Nanobody substitutions against a PerC family regulator

The site on this PerC family transcriptional regulator from Escherichia coli poses a problem of mixed chemistry. Its helices and an adjoining loop place leucine, tryptophan and tyrosine beside glutamate and arginine, so a binder has to cover nonpolar surface without burying charges that have no partner. All structures and outcomes here are computed rather than measured, with each effect taken from a comparison of predicted interfaces.

Target sequence: MSTQKRRLEAVEDLIALKLEVAGCWRRASARWLTVMGEADITDAQREWLLRRREYCMSQIMPPGKVNSEK

Starting nanobody (VHH): DVQLVESGGGLVNPGGSLRLSCAASGRTFRTKYMGWFRQAPGKEREFVVAIDRDGSTKDAVSLEGRFTISRDNAKNTVYLQINSLRPEDTAVYYCASLLGAGESGAVIDFLYFYWGQGTLVTVSS

Numbering is sequential along each chain and follows no antibody scheme. The starting nanobody meets the target mostly through CDR3, with a contribution from CDR1. Each design is built on and compared with the baseline, the best sequence so far, which is initially the starting nanobody.

Design 1. There is reason to expect that A101Y/I108F makes binding much weaker. In the baseline, both CDR3 residues rest against target Y55, and the A101 backbone hydrogen bonds to target E20. Two added aromatic rings may crowd the space around Y55, but the variant has no reliable placement on the target to confirm this. Neither substitution is kept.

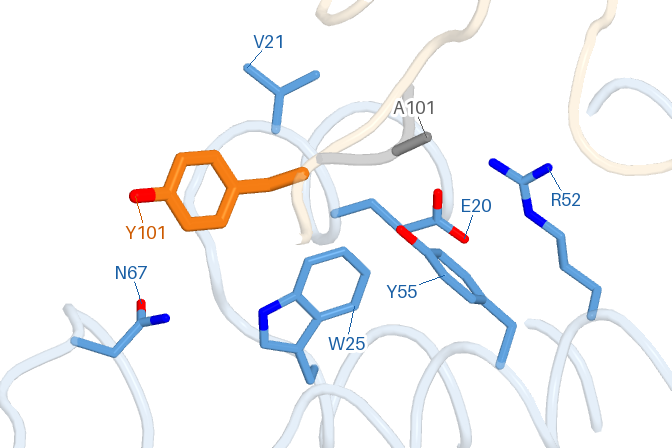
Binder A101Y near target E20, W25 and Y55, with the old side chain gray, the new one orange and target residues blue. Each close-up shows one of several predicted models, with close polar atoms joined by dashes; a bond that most other predictions lack is treated as absent in the text.

Design 2. As far as predicted binding goes, A101V/G102N/F110L is highly detrimental. Binder A101 and G102 make backbone hydrogen bonds to target E20 and Y55 respectively, while F110, further along CDR3, lies against target L8 and R51. Valine adds a branch beside a bonded backbone, and leucine gives up a flat ring. Either could matter, though the modelled complex is too uncertain to say. The baseline stands.

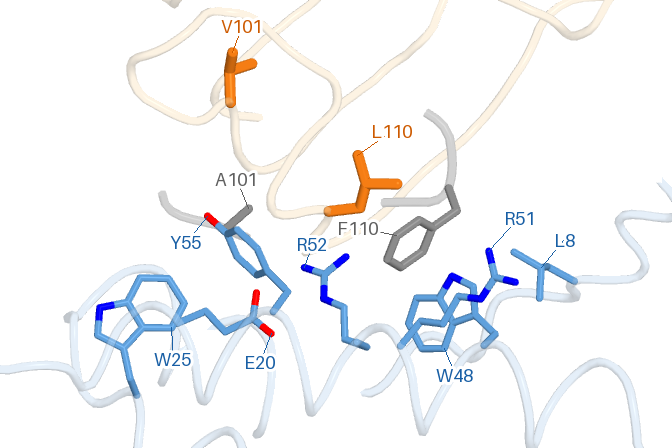
Binder F110L and A101V, overlaid on the baseline pose, with target L8, E20, R51 and Y55.

Design 3. The binder is changed by L99G/G102A/S104G, and the predicted result is severely impaired binding. In CDR3, L99 covers target E12 and L17, G102 hydrogen bonds through its backbone to target Y55, and S104 bonds to target Y55 and Q59. The new glycines remove side chains and may loosen the loop. No dependable binding mode emerges, and the set is dropped.

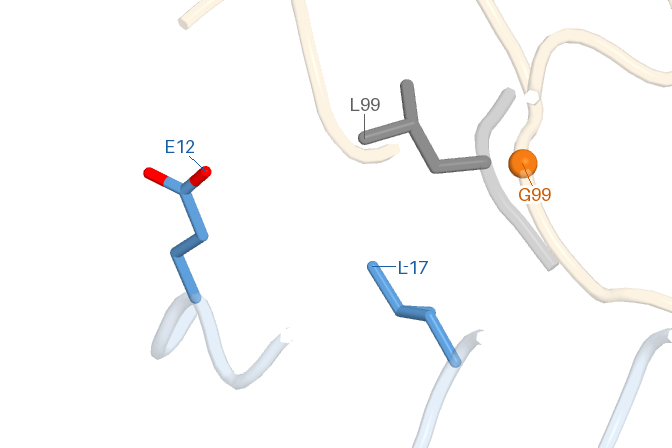
Binder L99G beside target E12 and L17.

Design 4. The R30P/L99I/Y114R variant is predicted to bind far less strongly. Baseline R30, in CDR1, touches target L14, while in CDR3 L99 makes a backbone hydrogen bond to target R52 and Y114 bonds to target E12. Proline and β-branched isoleucine both restrict the backbone and might distort these loops. The new contacts cannot be read with confidence, and the baseline is unchanged.

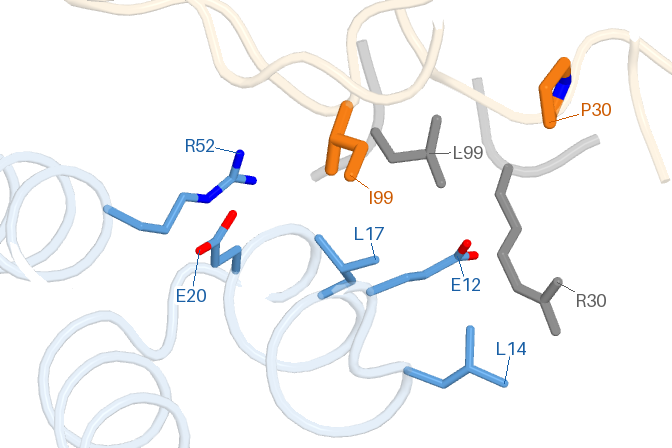
Binder L99I and R30P, overlaid on the baseline pose, with target E12, L14, L17 and R52.

Design 5. Relative to the baseline, R30D/G100T greatly weakens the modelled association. G100 in CDR3 only grazes target L17, E20, V21 and R52, yet there may be little room among them for threonine. Aspartate reverses the charge at binder position 30, next to target L14. Without a trustworthy pose these explanations remain tentative. The pair is discarded.

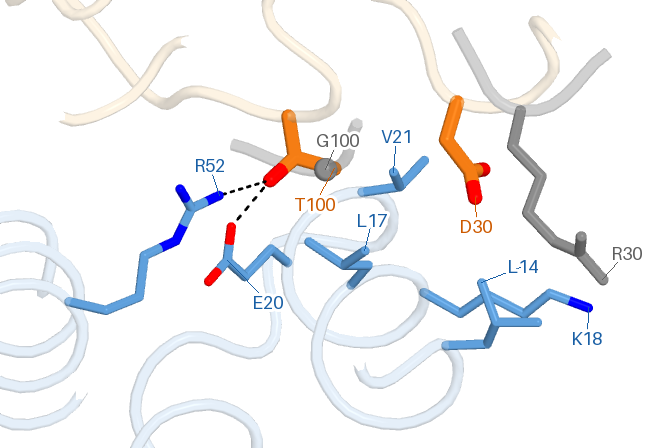
Binder G100T and R30D with target L14, L17, E20, V21 and R52.

Design 6. R30L/G105R/F110H can be expected to make binding much weaker. Binder G105, whose backbone bonds to target Y55, gains a long charged side chain. The ring facing target L8 and R51 becomes smaller and more polar, and CDR1 loses a charge near target L14. The variant finds no convincing fit, so the cause is unresolved and the baseline stays.

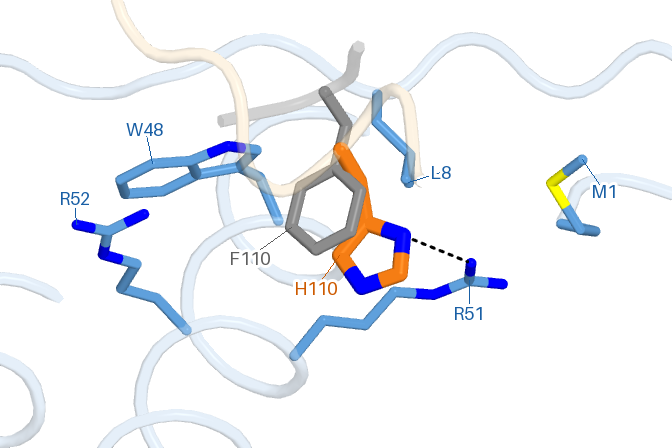
Binder F110H among target L8, W48, R51 and R52.

Design 7. For computed binding to the target, G100P/F110D is strongly detrimental. Proline stiffens CDR3 directly between L99 and A101, whose backbones bond to target R52 and E20. Aspartate could in principle pair with target R51, but it offers little to replace the ring lying on target L8. No credible complex is obtained, and neither change is retained.

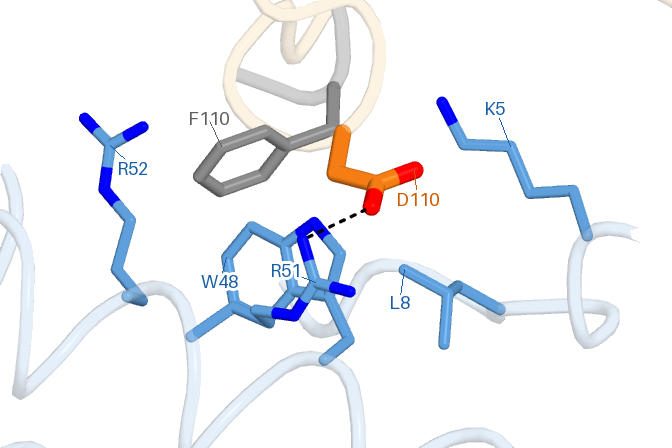
Binder F110D with target K5, L8, W48 and R51.

Design 8. With D109H/L111Q in the binder, what follows is a large predicted impairment. D109 in CDR3 has no lasting contact with the target, whereas L111 sits against target R52 and Y55 and bonds to R52 through its backbone. A polar amide may suit that spot poorly, although D109 could also help shape the loop. The variant's placement is uncertain, and it is set aside.

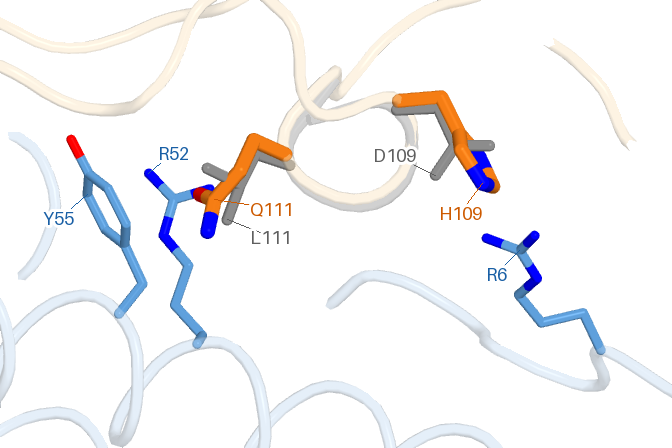
Binder L111Q and D109H, overlaid on the baseline pose, with target R6, R52 and Y55.

Design 9. The G100V/A101S/S104Q variant is expected to bind much less strongly. All three substitutions enlarge small CDR3 residues in the stretch that runs past target E20, Y55 and Q59. Added bulk at binder positions 100 and 101 might keep the backbone from reaching E20, but there is no reliable structure in which to check. The starting sequence remains the baseline.

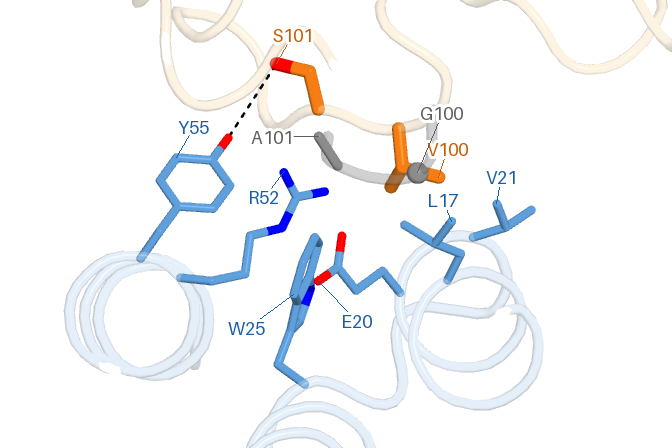
Binder G100V and A101S with target L17, E20, V21 and Y55.

Design 10. Compared with the baseline, G102N/S104I/F110Y strengthens the predicted association. Binder N102 keeps the backbone bond to target Y55, adds side-chain hydrogen bonds to target Y55 and Q59, and settles against target W25. I104 gives up serine's bonds to Y55 and Q59 and only brushes Q59, so the asparagine amide appears to take over that polar role. Y110 makes the same contacts as phenylalanine. Elsewhere, binder R30 gains a salt bridge to target E12, while binder G105 and I108 lose their contacts with Y55. No substitution can be credited alone, and all three enter the baseline.

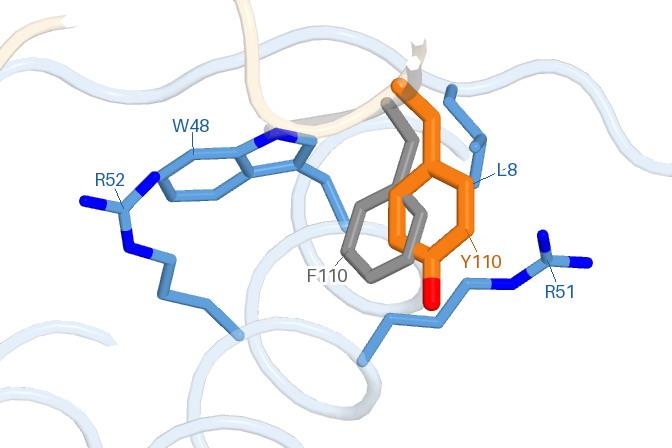
Binder F110Y with target L8, W48, R51 and R52.

Design 11. There is reason to expect much weaker binding after K32W/F113W. K32 in CDR1 lightly touches target V21, while F113 in CDR3 is surrounded by target A10, V11, E12, L17 and W48. An indole may be too large for that space, although the CDR1 tryptophan could also be responsible. The variant cannot be placed with confidence and is not kept.

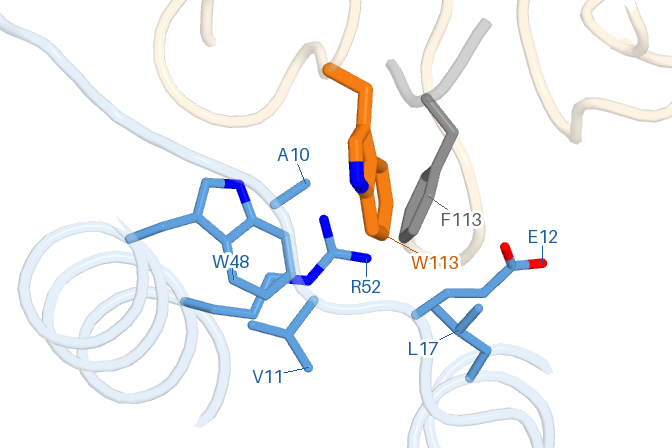
Binder F113W among target A10, V11, E12, L17 and W48.

Design 12. As far as modelled binding goes, G100V/L111V is very detrimental. Valine adds bulk at binder position 100, close to target L17 and E20, and shortens the side chain that reaches target R52 and Y55 from position 111. Crowding at one site and a gap at the other are plausible, but no dependable pose shows either. The baseline holds.

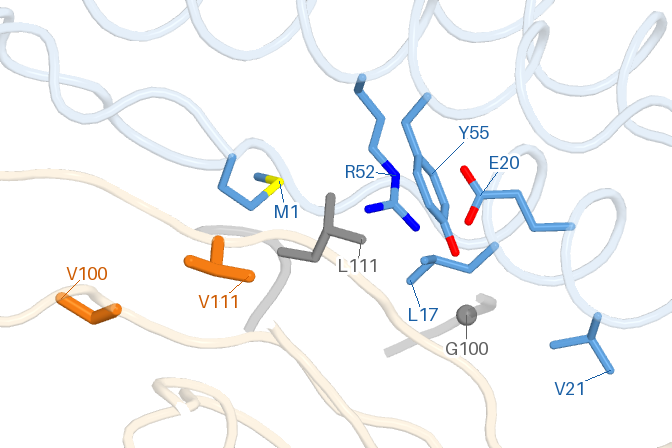
Binder L111V and G100V with target L17, E20, R52 and Y55.

Design 13. The binder is changed by N102G/V107G/F113H, and predicted binding is severely impaired. Glycine removes the N102 side chain that meets target W25, Y55 and Q59. V107 has no steady target partner, but a further glycine may make CDR3 too mobile. Histidine puts a polar ring beside target A10 and W48. The complex is poorly defined and these effects cannot be separated, so the set is dropped.

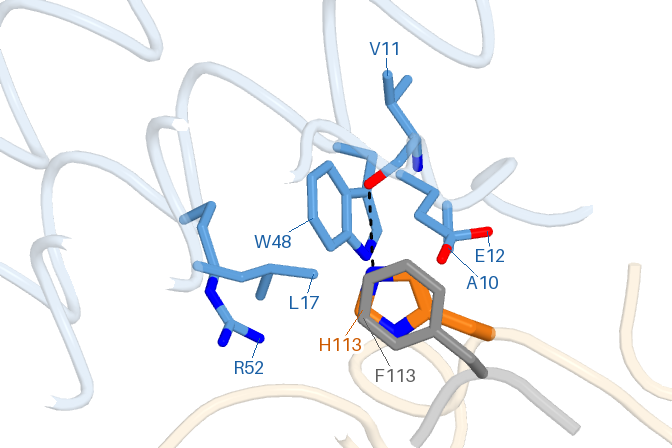
Binder F113H with target A10, V11, E12, L17 and W48.

Design 14. The A101P/I104P/L111W variant is computed to bind far less strongly. Proline lacks a backbone NH, which could cost binder position 101 its hydrogen bond to target E20. Another proline constrains the loop near target Q59, and tryptophan needs more room than leucine beside target R52 and Y55. No clear binding mode results, and the baseline is retained.

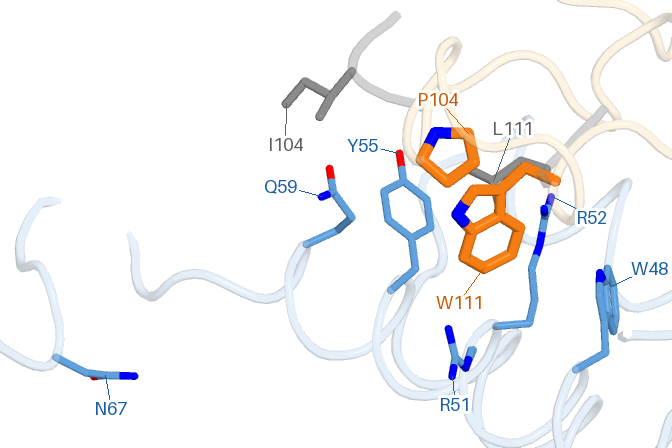
Binder L111W and I104P with target W48, R52, Y55 and Q59.

Design 15. Relative to the baseline, Y110F/F113H strengthens the modelled association. The restored F110 still lies against target L8 and R51 and keeps its backbone bond to target W48, so the hydroxyl seems dispensable. H113 stays against target A10 and W48, and trades phenylalanine's packing with target V11, E12 and L17 for a hydrogen bond to the V11 backbone. A polar ring plausibly suits the exposed backbone of this target loop. F113H also occurs in design 13, which suggests that the loss there depends on the accompanying residues. Both substitutions are carried forward, with their separate shares unknown.

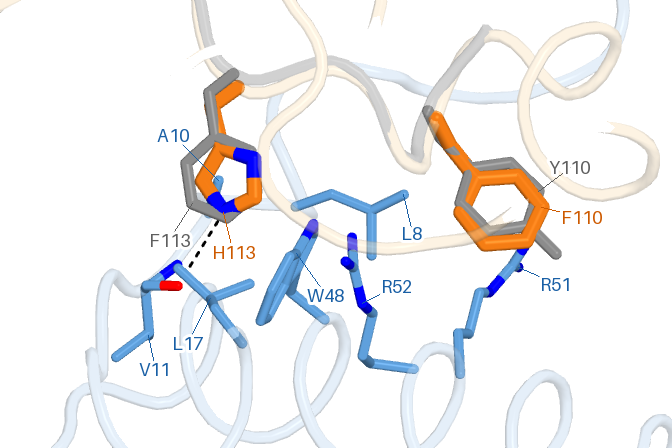
Binder F113H and Y110F with target L8, A10, V11, W48 and R51.

Design 16. L98D/L111F is expected to make binding much weaker. L98 in CDR3 makes only glancing contact with target R52, and placing a carboxylate near that arginine brings no net benefit in this pair. Phenylalanine remains hydrophobic, but its rigid ring may fit against target R52 and Y55 less well than leucine. The new contacts are uncertain, and the baseline stays.

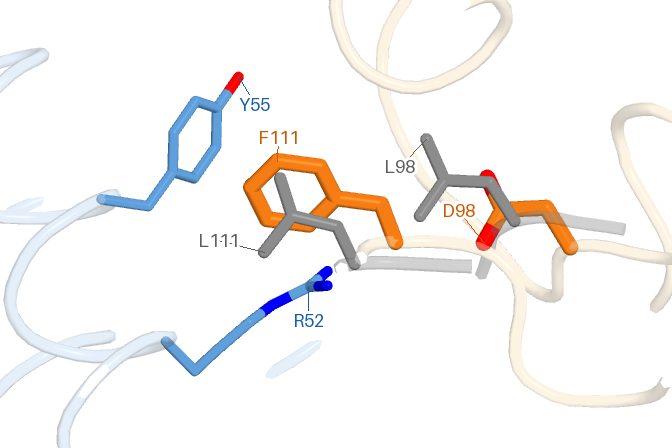
Binder L111F and L98D beside target R52 and Y55.

Design 17. For predicted binding, N102I/F110E is highly detrimental. Binder I102 contacts target E20, W25, R52 and Y55 but loses asparagine's hydrogen bonds. E110 forms a salt bridge with target R51 while keeping its contacts with target L8 and W48. Around them, binder A101 shifts its packing from target Y55 to E20, V21 and W25, binder I104 leaves target Q59, and binder L111 loses its backbone bond to target R52. The new packing and ion pair apparently do not repay these losses, and the design is discarded.

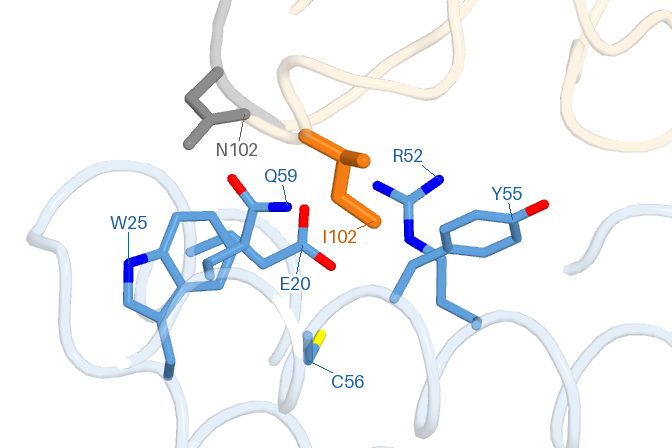
Binder N102I among target E20, W25, R52, Y55 and Q59.

Design 18. When the binder takes R30Y/L111W, a large predicted impairment follows. Y30 lies against target L14 and K18 but cannot keep arginine's salt bridge to target E12. W111 meets target W48, R51 and R52 and no longer covers Y55. Binder R27 gains contact with target L14, and binder A101 moves from target Y55 toward E20 and W25. Binder N102 loses both its packing with W25 and its backbone bond to Y55. The indole may be displacing CDR3, though the lost ion pair could matter too. Neither change is kept.

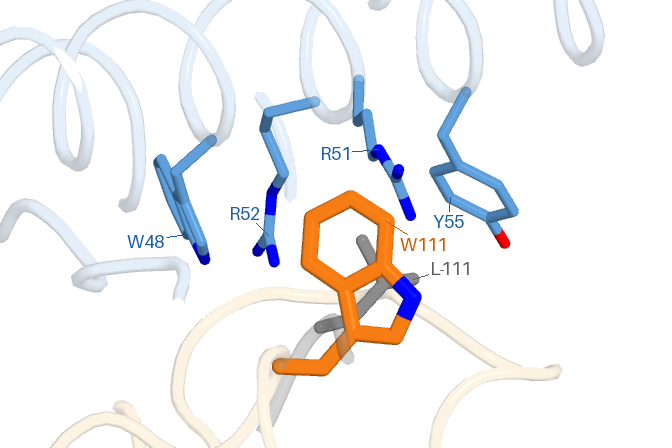
Binder L111W with target W48, R51, R52 and Y55.

Design 19. The L98G/L111F variant is predicted to bind much less strongly, and has no reliable placement. As in design 16, phenylalanine replaces the leucine against target R52 and Y55, which casts suspicion on that shared substitution. Both designs also remove binder L98, however, and it may support the loop despite hardly touching the target. The baseline is unchanged.

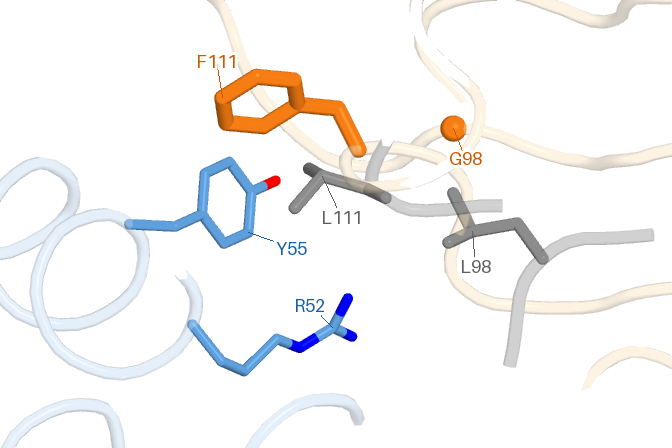
Binder L111F and L98G beside target R52 and Y55.

The best overall is design 15, which differs from the start by G102N/S104I/F113H. Its interface is modelled with confidence, and its predicted binding is far better than that of the starting nanobody.

Final sequence: DVQLVESGGGLVNPGGSLRLSCAASGRTFRTKYMGWFRQAPGKEREFVVAIDRDGSTKDAVSLEGRFTISRDNAKNTVYLQINSLRPEDTAVYYCASLLGANEIGAVIDFLYHYWGQGTLVTVSS

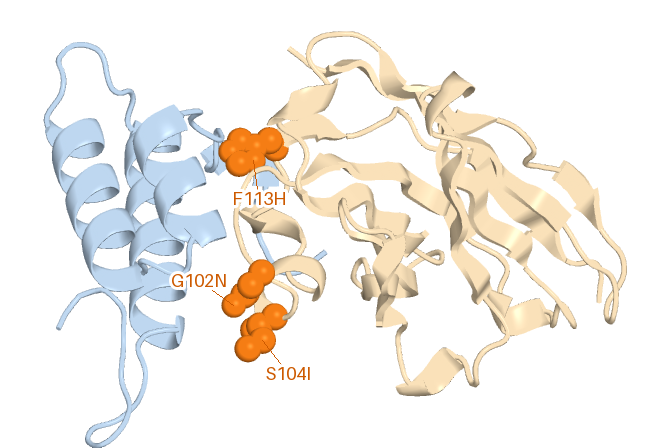
The whole final complex, with the target pale blue, the binder pale orange and side chains that differ from the start as orange spheres.

For this target, the predictions favor a CDR3 that combines close packing with well-placed hydrogen bonds. The binder's nonpolar contacts center on L99 against target E12 and L17, phenylalanine or tyrosine at 110 against target L8 and R51, and L111 against target R52 and Y55. Small residues at 100 and 101 appear to let the backbone approach target E20. The favored polar groups are an asparagine at 102, facing target Y55 and Q59 and accompanied by I104, and a histidine at 113, facing the target V11 backbone. Binder R30 and Y114 supply a salt bridge and a hydrogen bond to target E12.

The predictions disfavor bulk or proline at binder positions 100 and 101, acidic or smaller residues at 110, and every tested replacement of R30, L99 or L111. Because the substitutions all come in groups, these are trends rather than isolated effects. They favor preserving the loop's backbone bonds to target E20, W48 and R52 over adding a larger hydrophobe or an extra charge.